User: What chemical problem does this site pose for a binder?

Reply: The target is a sigma-70 family RNA polymerase sigma factor from Actinomadura, possibly just one domain of it. The site is largely helical and mixes leucines and aromatic rings with many charged side chains. A binder has to cover greasy surface without stranding polar groups away from water. Every structure and binding outcome here comes from prediction, and none from measurement.

User: The target sequence is: MTYQRTAKVIALPLPHADDGYEELFTAHFWGLVRLATLLGADDAEDVVQDAFVRLHRRRRALRDQNAALAYLRSSVCNASRSRLRHLRMARRRHAQLALPGAEGSAEHHVVRDEDVRELLEGVAALPARQREVLVLRYWLDLSERDTAETLGIAPGTVKAHTARAIAALGKRLKDEDTV

The starting design, a three-helix minibinder, is: MRLKRLFLELLKLAEEFRNSKNTKNKEEVRSELRDAFYLIGLAAQLGPNSDVVKKIIDEIEEEIEEIKKSA

Predicted structure:
């Protein structure tokens, strides 16, 4: 059986007659999945699908495409942060119990190339704001102003978080030794 | 480790470009940076295929060289 993209990925979550919702999904779904993935969510497609469901509950916002997209970005950031917090707590709990757990509780996330896994772990280890600023600024190519709006912080704070994130990644790379 | 190193290098280049007042190749450098960051995200989305990821990493290295030539 060959891998196929399923109709589930294309289907809208709810049958409301508004071309704005379908247009947002078609234009932005995969970009938002990239956002969630790089923020460290191990269930990025589900995170994004849930964000679209939450947007549906705010139907009037669908008429303003820019506001809807900002809402989706903020929702994905918040959900990814919550997911990472849960993953960290689960890992700490297993370490505290000194259980190998590996036989019956093997990780359920997607198996990834070692280089990709190391990148995502390094980004996930950053403080949340630093991680989010890097992803929004450089992967989504948002301005400092738009990044600040998405995160609900001041533009000057965006610049400060960017500088700190670069320094933190640089320090981690040096501490982990290079090939 | 290669991909994380390339990501850090790209971030440093992007900040150097943003802080630079010399902007003769501004649109070309911006486009090249955007392409390189997109390839990193693509690698993250592809899952376990190491041969494809290695090819993407090689493409990212080529994009970085083009950015350095353009800047």

What does R34->Y do in the binder's second helix?

Reply: It ranks worse than the starting design. The binder's R34 lies against the target's D141 and forms a salt bridge with it. With tyrosine, the prediction finds no reliable placement for the binder. A bulky, rigid ring may fit poorly where a flexible polar chain reaches the aspartate.

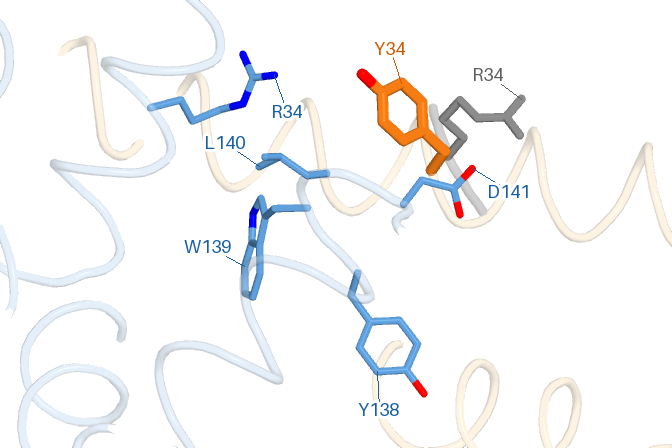
Binder R34->Y near target R34, Y138, W139 and D141, with the old side chain gray, the new one orange and target residues blue. In every panel, a dashed line is a polar contact in that particular model; the text goes by what most predictions agree on, which may be fewer bonds.

User: What about R34->Q instead?

Reply: The ranking is essentially unchanged, so arginine stays. Glutamine replaces the salt bridge with a hydrogen bond to the same target D141. This suggests that a flexible polar partner is enough, with or without a positive charge.

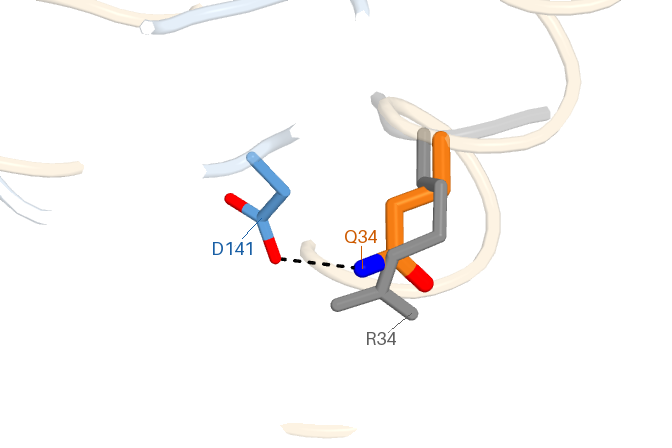
Binder R34->Q beside target D141.

User: How does E15->Q fare in the first helix?

Reply: It comes out behind in the prediction. The binder's E15 hydrogen-bonds to target Y138 and rests against T162 and I166. Glutamine keeps only I166, and binder P48 also loses touch with target V111. An amide is a weaker acceptor than a carboxylate, which may explain the missing bond to the tyrosine.

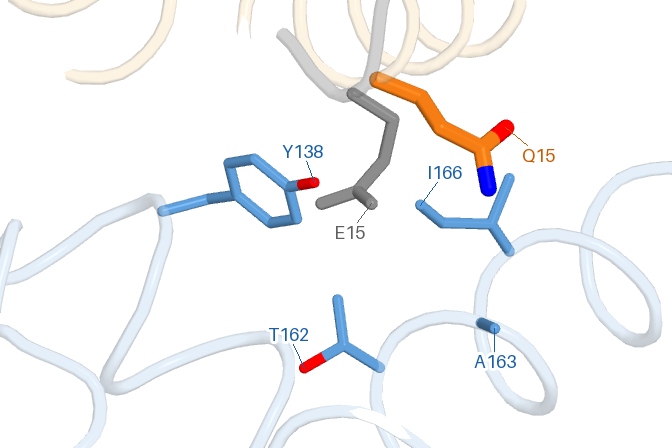
Binder E15->Q with target Y138, T162 and I166.

User: And L3->F, near the start of that helix?

Reply: That is predicted to weaken binding sharply. The binder's L3 nestles against target D115, V116 and L119 while its backbone hydrogen-bonds to D115. The phenylalanine design has no dependable binding arrangement. Both residues are hydrophobic, so shape is the likelier problem.

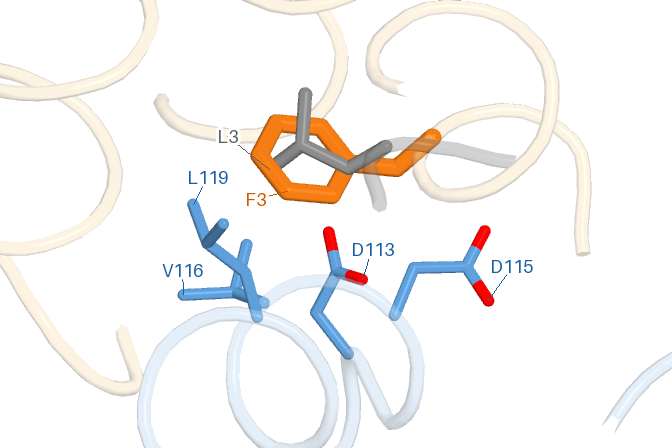
Binder L3->F among target D113, D115, V116 and L119.

User: What happens with A44->G in the second helix?

Reply: The design ranks far lower. The binder's A44 only grazes target T37, L38, R112, V116 and L120, yet with glycine no convincing complex emerges. Such light contacts hardly explain the loss. Glycine may loosen the helix as well as leave a small cavity.

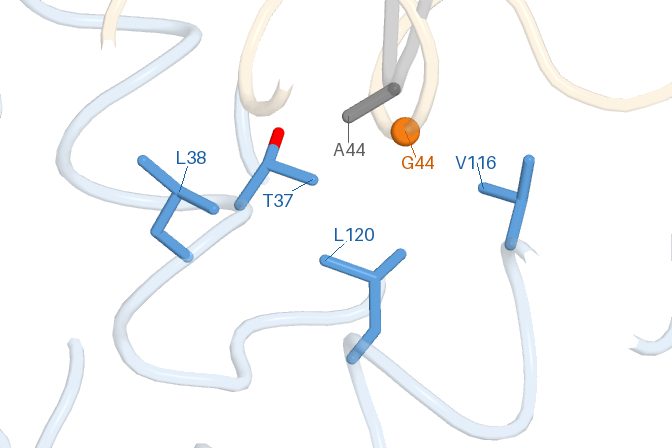
Binder A44->G near target T37, L38, V116 and L120.

User: Back in the first helix, what does F7->Q do?

Reply: It is predicted to destabilize the complex greatly. The binder's F7 sits in a hydrophobic cluster formed by target L119, L134, W139 and L169. With glutamine the binder's position becomes uncertain, probably because a polar amide cannot replace the ring's broad nonpolar surface.

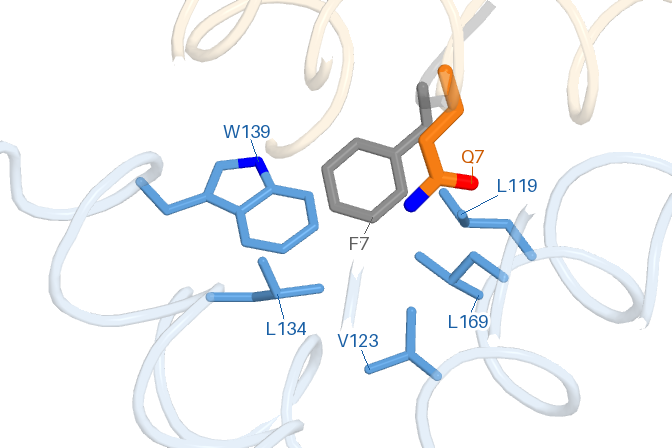
Binder F7->Q laid onto the earlier design's pose, with target L119, V123, L134, W139 and L169.

User: What about A43->R in the second helix?

Reply: It ranks about level and is not carried forward. The binder's A43 just brushes target V116, whereas arginine leans on it and forms a salt bridge with D113. The binder shifts, and its K4 gains salt bridges to target E118 and D177. However, binder M1 loses its backbone bond to E118, F7 leaves L134, and L8 leaves L169. The gains and losses appear to cancel.

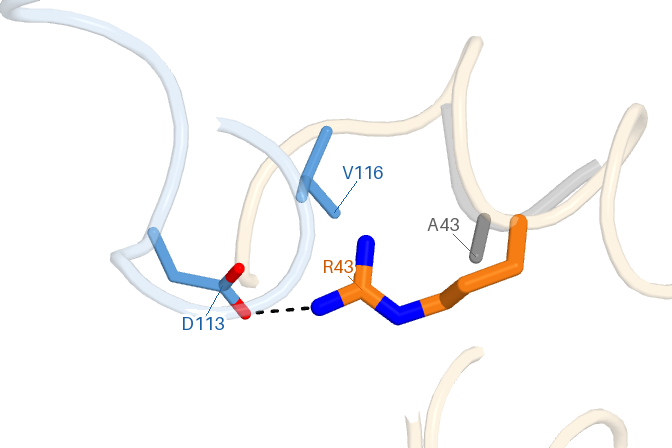
Binder A43->R with target D113 and V116.

User: How do R5->E, L8->V and Q45->R fare together?

Reply: They come out far behind in the prediction. In the running best, binder R5 touches target L173, binder L8 covers L169, G170 and L173, and binder Q45 lies against the target's R34. The new design finds no trustworthy placement. Glutamate near the target's acidic tail, or arginine facing another arginine, could be repulsive, but no single substitution can be blamed.

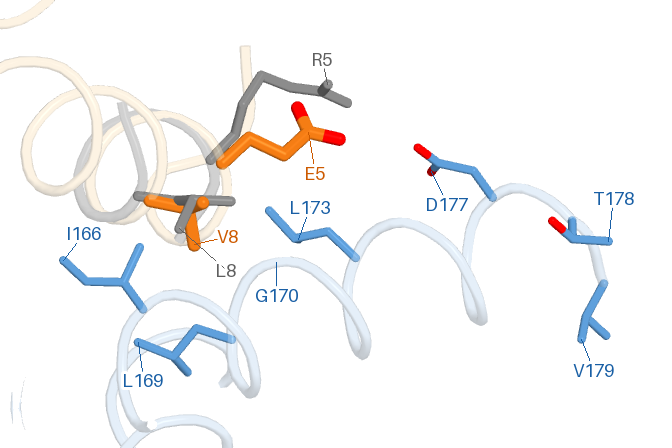
Binder L8->V and R5->E with target I166, L169, G170, L173 and D177.

User: And L8->Q alone?

Reply: It ranks much worse. The leucine's contacts with target L169, G170 and L173 give way to a complex that cannot be modelled with confidence. That face of the target helix offers an amide few hydrogen-bond partners, so it seems to need a nonpolar neighbor.

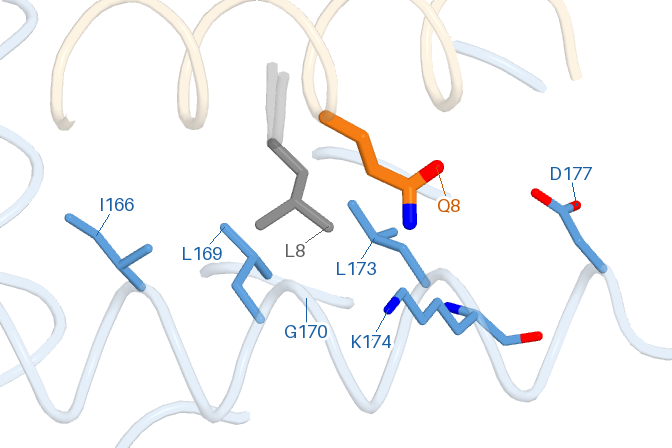
Binder L8->Q beside target I166, L169, G170 and L173.

User: What does F7->E do?

Reply: Binding is predicted to weaken severely. As with glutamine, no clear docking replaces the ring's fit against target L119, L134, W139 and L169. Burying a carboxylate there would cost it its water without supplying a countercharge.

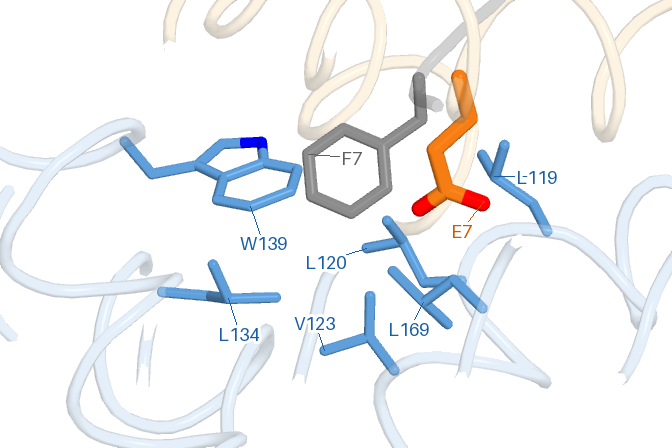
Binder F7->E among target L119, L134, W139 and L169.

User: What about F7->A, E15->D and F37->T together?

Reply: The design ranks far below the running best and has no reliable bound position. Binder F7 loses the ring that occupies the hydrophobic cluster, E15 is shortened where it reaches target Y138, and F37 loses the ring lying on Y138 and W139. The other position 7 designs make F7->A a suspect, though all three could contribute.

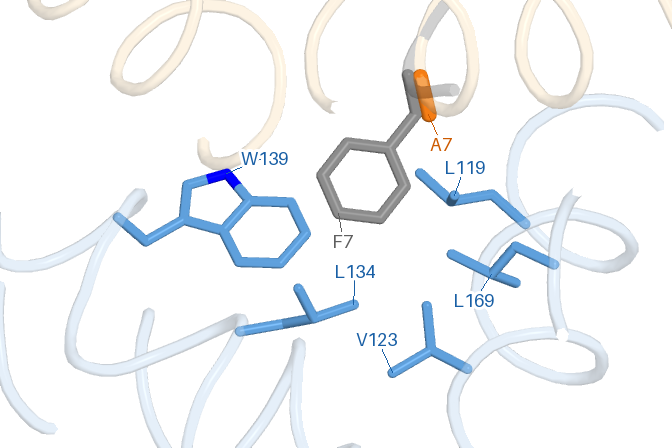
Binder F7->A laid onto the earlier design's pose, with target L119, V123, L134, W139 and L169.

User: How does L42->E fare in the second helix?

Reply: It ranks better and becomes the running best. The binder's L42 has no lasting contact with the target. Glutamate only skims the target's R34, but binder Y38 and Q45 both gain hydrogen bonds to that arginine. A nearby negative charge plausibly helps hold it where those neighbors can reach it.

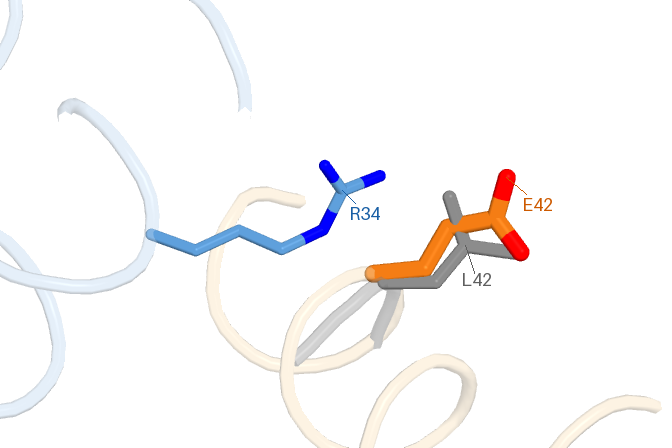
Binder L42->E beside target R34.

User: On that background, what do K4->L, L8->V and L33->I do?

Reply: Together they are predicted to strengthen binding, and all three carry forward. Binder K4 touches target L119 and pairs with E176, but sits near the like-charged R172. Leucine gives up both charge interactions and spans L119 and L173. Binder position 8 moves from I166, L169 and G170 to L169 and L173, while position 33 has no steady target contact either way. Binder M1 gains packing against E118 and E176, and Y38 loses its bond to target R34.

Better hydrophobic coverage is a plausible reason, although no substitution can take sole credit. Valine at position 8 is evidently acceptable in this company.

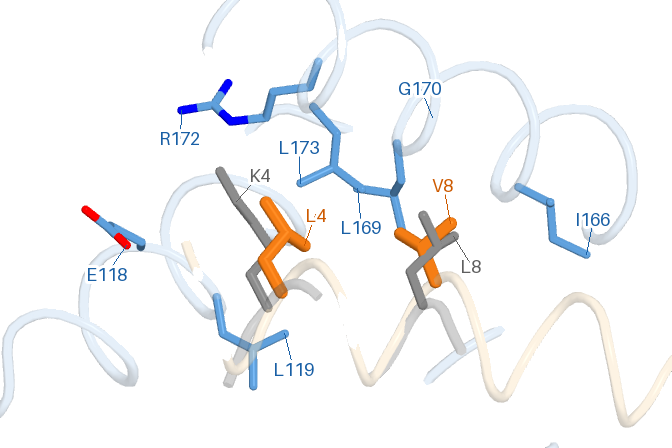
Binder K4->L and L8->V with target L119, I166, L169, R172 and L173.

User: What about L3->R, V8->L and L11->M?

Reply: That combination ranks far lower. Binder R3 keeps the backbone bond to target D115 and adds a salt bridge, but loses leucine's contact with V116. L8 adds I166, and M11 touches the same L134, Y138 and I166 as L11. Binder R18 gains contact with Y138 and S50 bonds to D115. Meanwhile, binder M1 loses its backbone bond to D115, I40 leaves W139, and Q45 stops packing against target R34.

Earlier running bests have leucine at position 8, and position 3 is sensitive to phenylalanine, so L3->R is the likeliest cause, though it is not isolated.

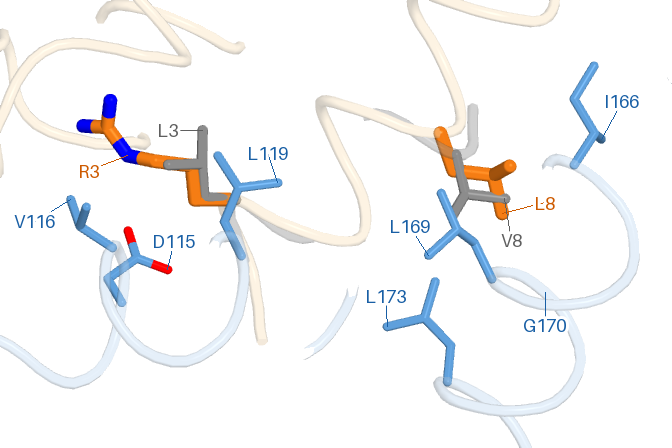
Binder L3->R and V8->L with target D115, V116, L119, I166, L169 and L173.

User: What does E15->H do?

Reply: It ranks about the same, so glutamate stays. Histidine keeps the hydrogen bond to target Y138 and trades T162 for I166. Binder F7 also reaches V123, while R18 touches Y138 and bonds to the backbone of R137. Since glutamine loses the Y138 bond and ranks worse, that bond seems more important than the negative charge.

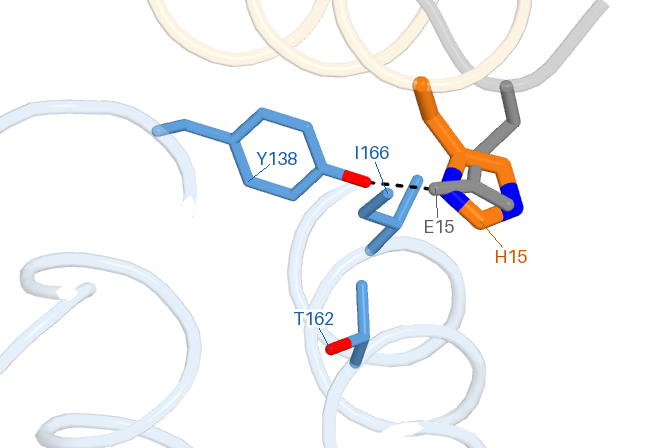
Binder E15->H with target Y138, T162 and I166.

User: And G47->N, in the loop after the second helix?

Reply: It comes out ahead in the prediction and is kept. The binder's G47 makes a backbone-to-backbone hydrogen bond with target D113, whereas asparagine only lightly touches V110 through D113. Elsewhere, binder L4 gains contact with L169, A44 with W139, and Q45 with T37. The local contacts do not explain the improvement, but the altered loop may seat the helices more snugly.

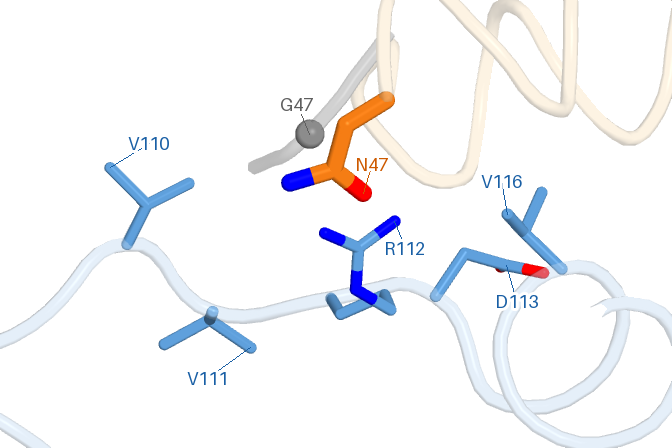
Binder G47->N beside target V110, V111, R112 and D113.

User: Which design is best overall?

Reply: The one combining K4->L, L8->V, L33->I, L42->E and G47->N. It ranks far higher than the start, and its interface is predicted with confidence. In it, binder E42 forms a salt bridge with target R34.

Its sequence is: MRLLRLFVELLKLAEEFRNSKNTKNKEEVRSEIRDAFYLIGEAAQLNPNSDVVKKIIDEIEEEIEEIKKSA

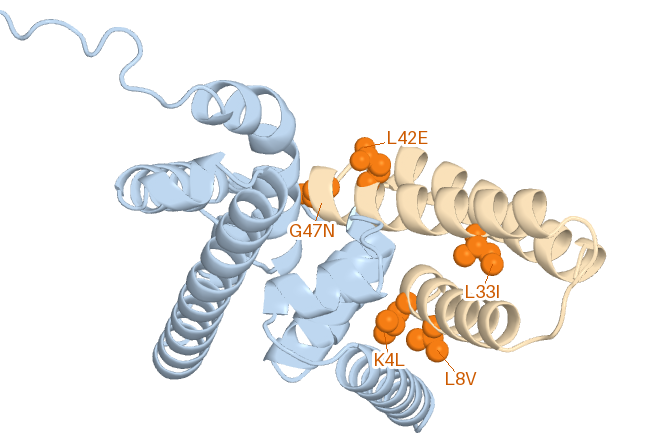
The whole final complex, with the target pale blue, the binder pale orange and side chains that differ from the start as orange spheres.

User: What does this target want from a binder?

Reply: The predictions favor a well-fitted hydrophobic face on the binder's first helix. F7 occupies the cluster of target L119, L134, W139 and L169, flanked by L3, L4, L11 and a leucine or valine at position 8. The binder's first three residues hold target D115 through backbone hydrogen bonds. On the second helix, F37, I40 and A44 cover target Y138, W139 and L120.

Around that core, they favor a hydrogen-bond partner for target Y138 at binder position 15, a flexible polar residue at 34 for target D141, glutamate at 42 facing the target's R34, and asparagine at 47.

They disfavor polar side chains at binder positions 7 and 8, glutamine at 15, glycine at 44, phenylalanine at 3, tyrosine at 34 and, less certainly, arginine at 3. Extra salt bridges bring no predicted gain in the designs where hydrophobic contacts slip.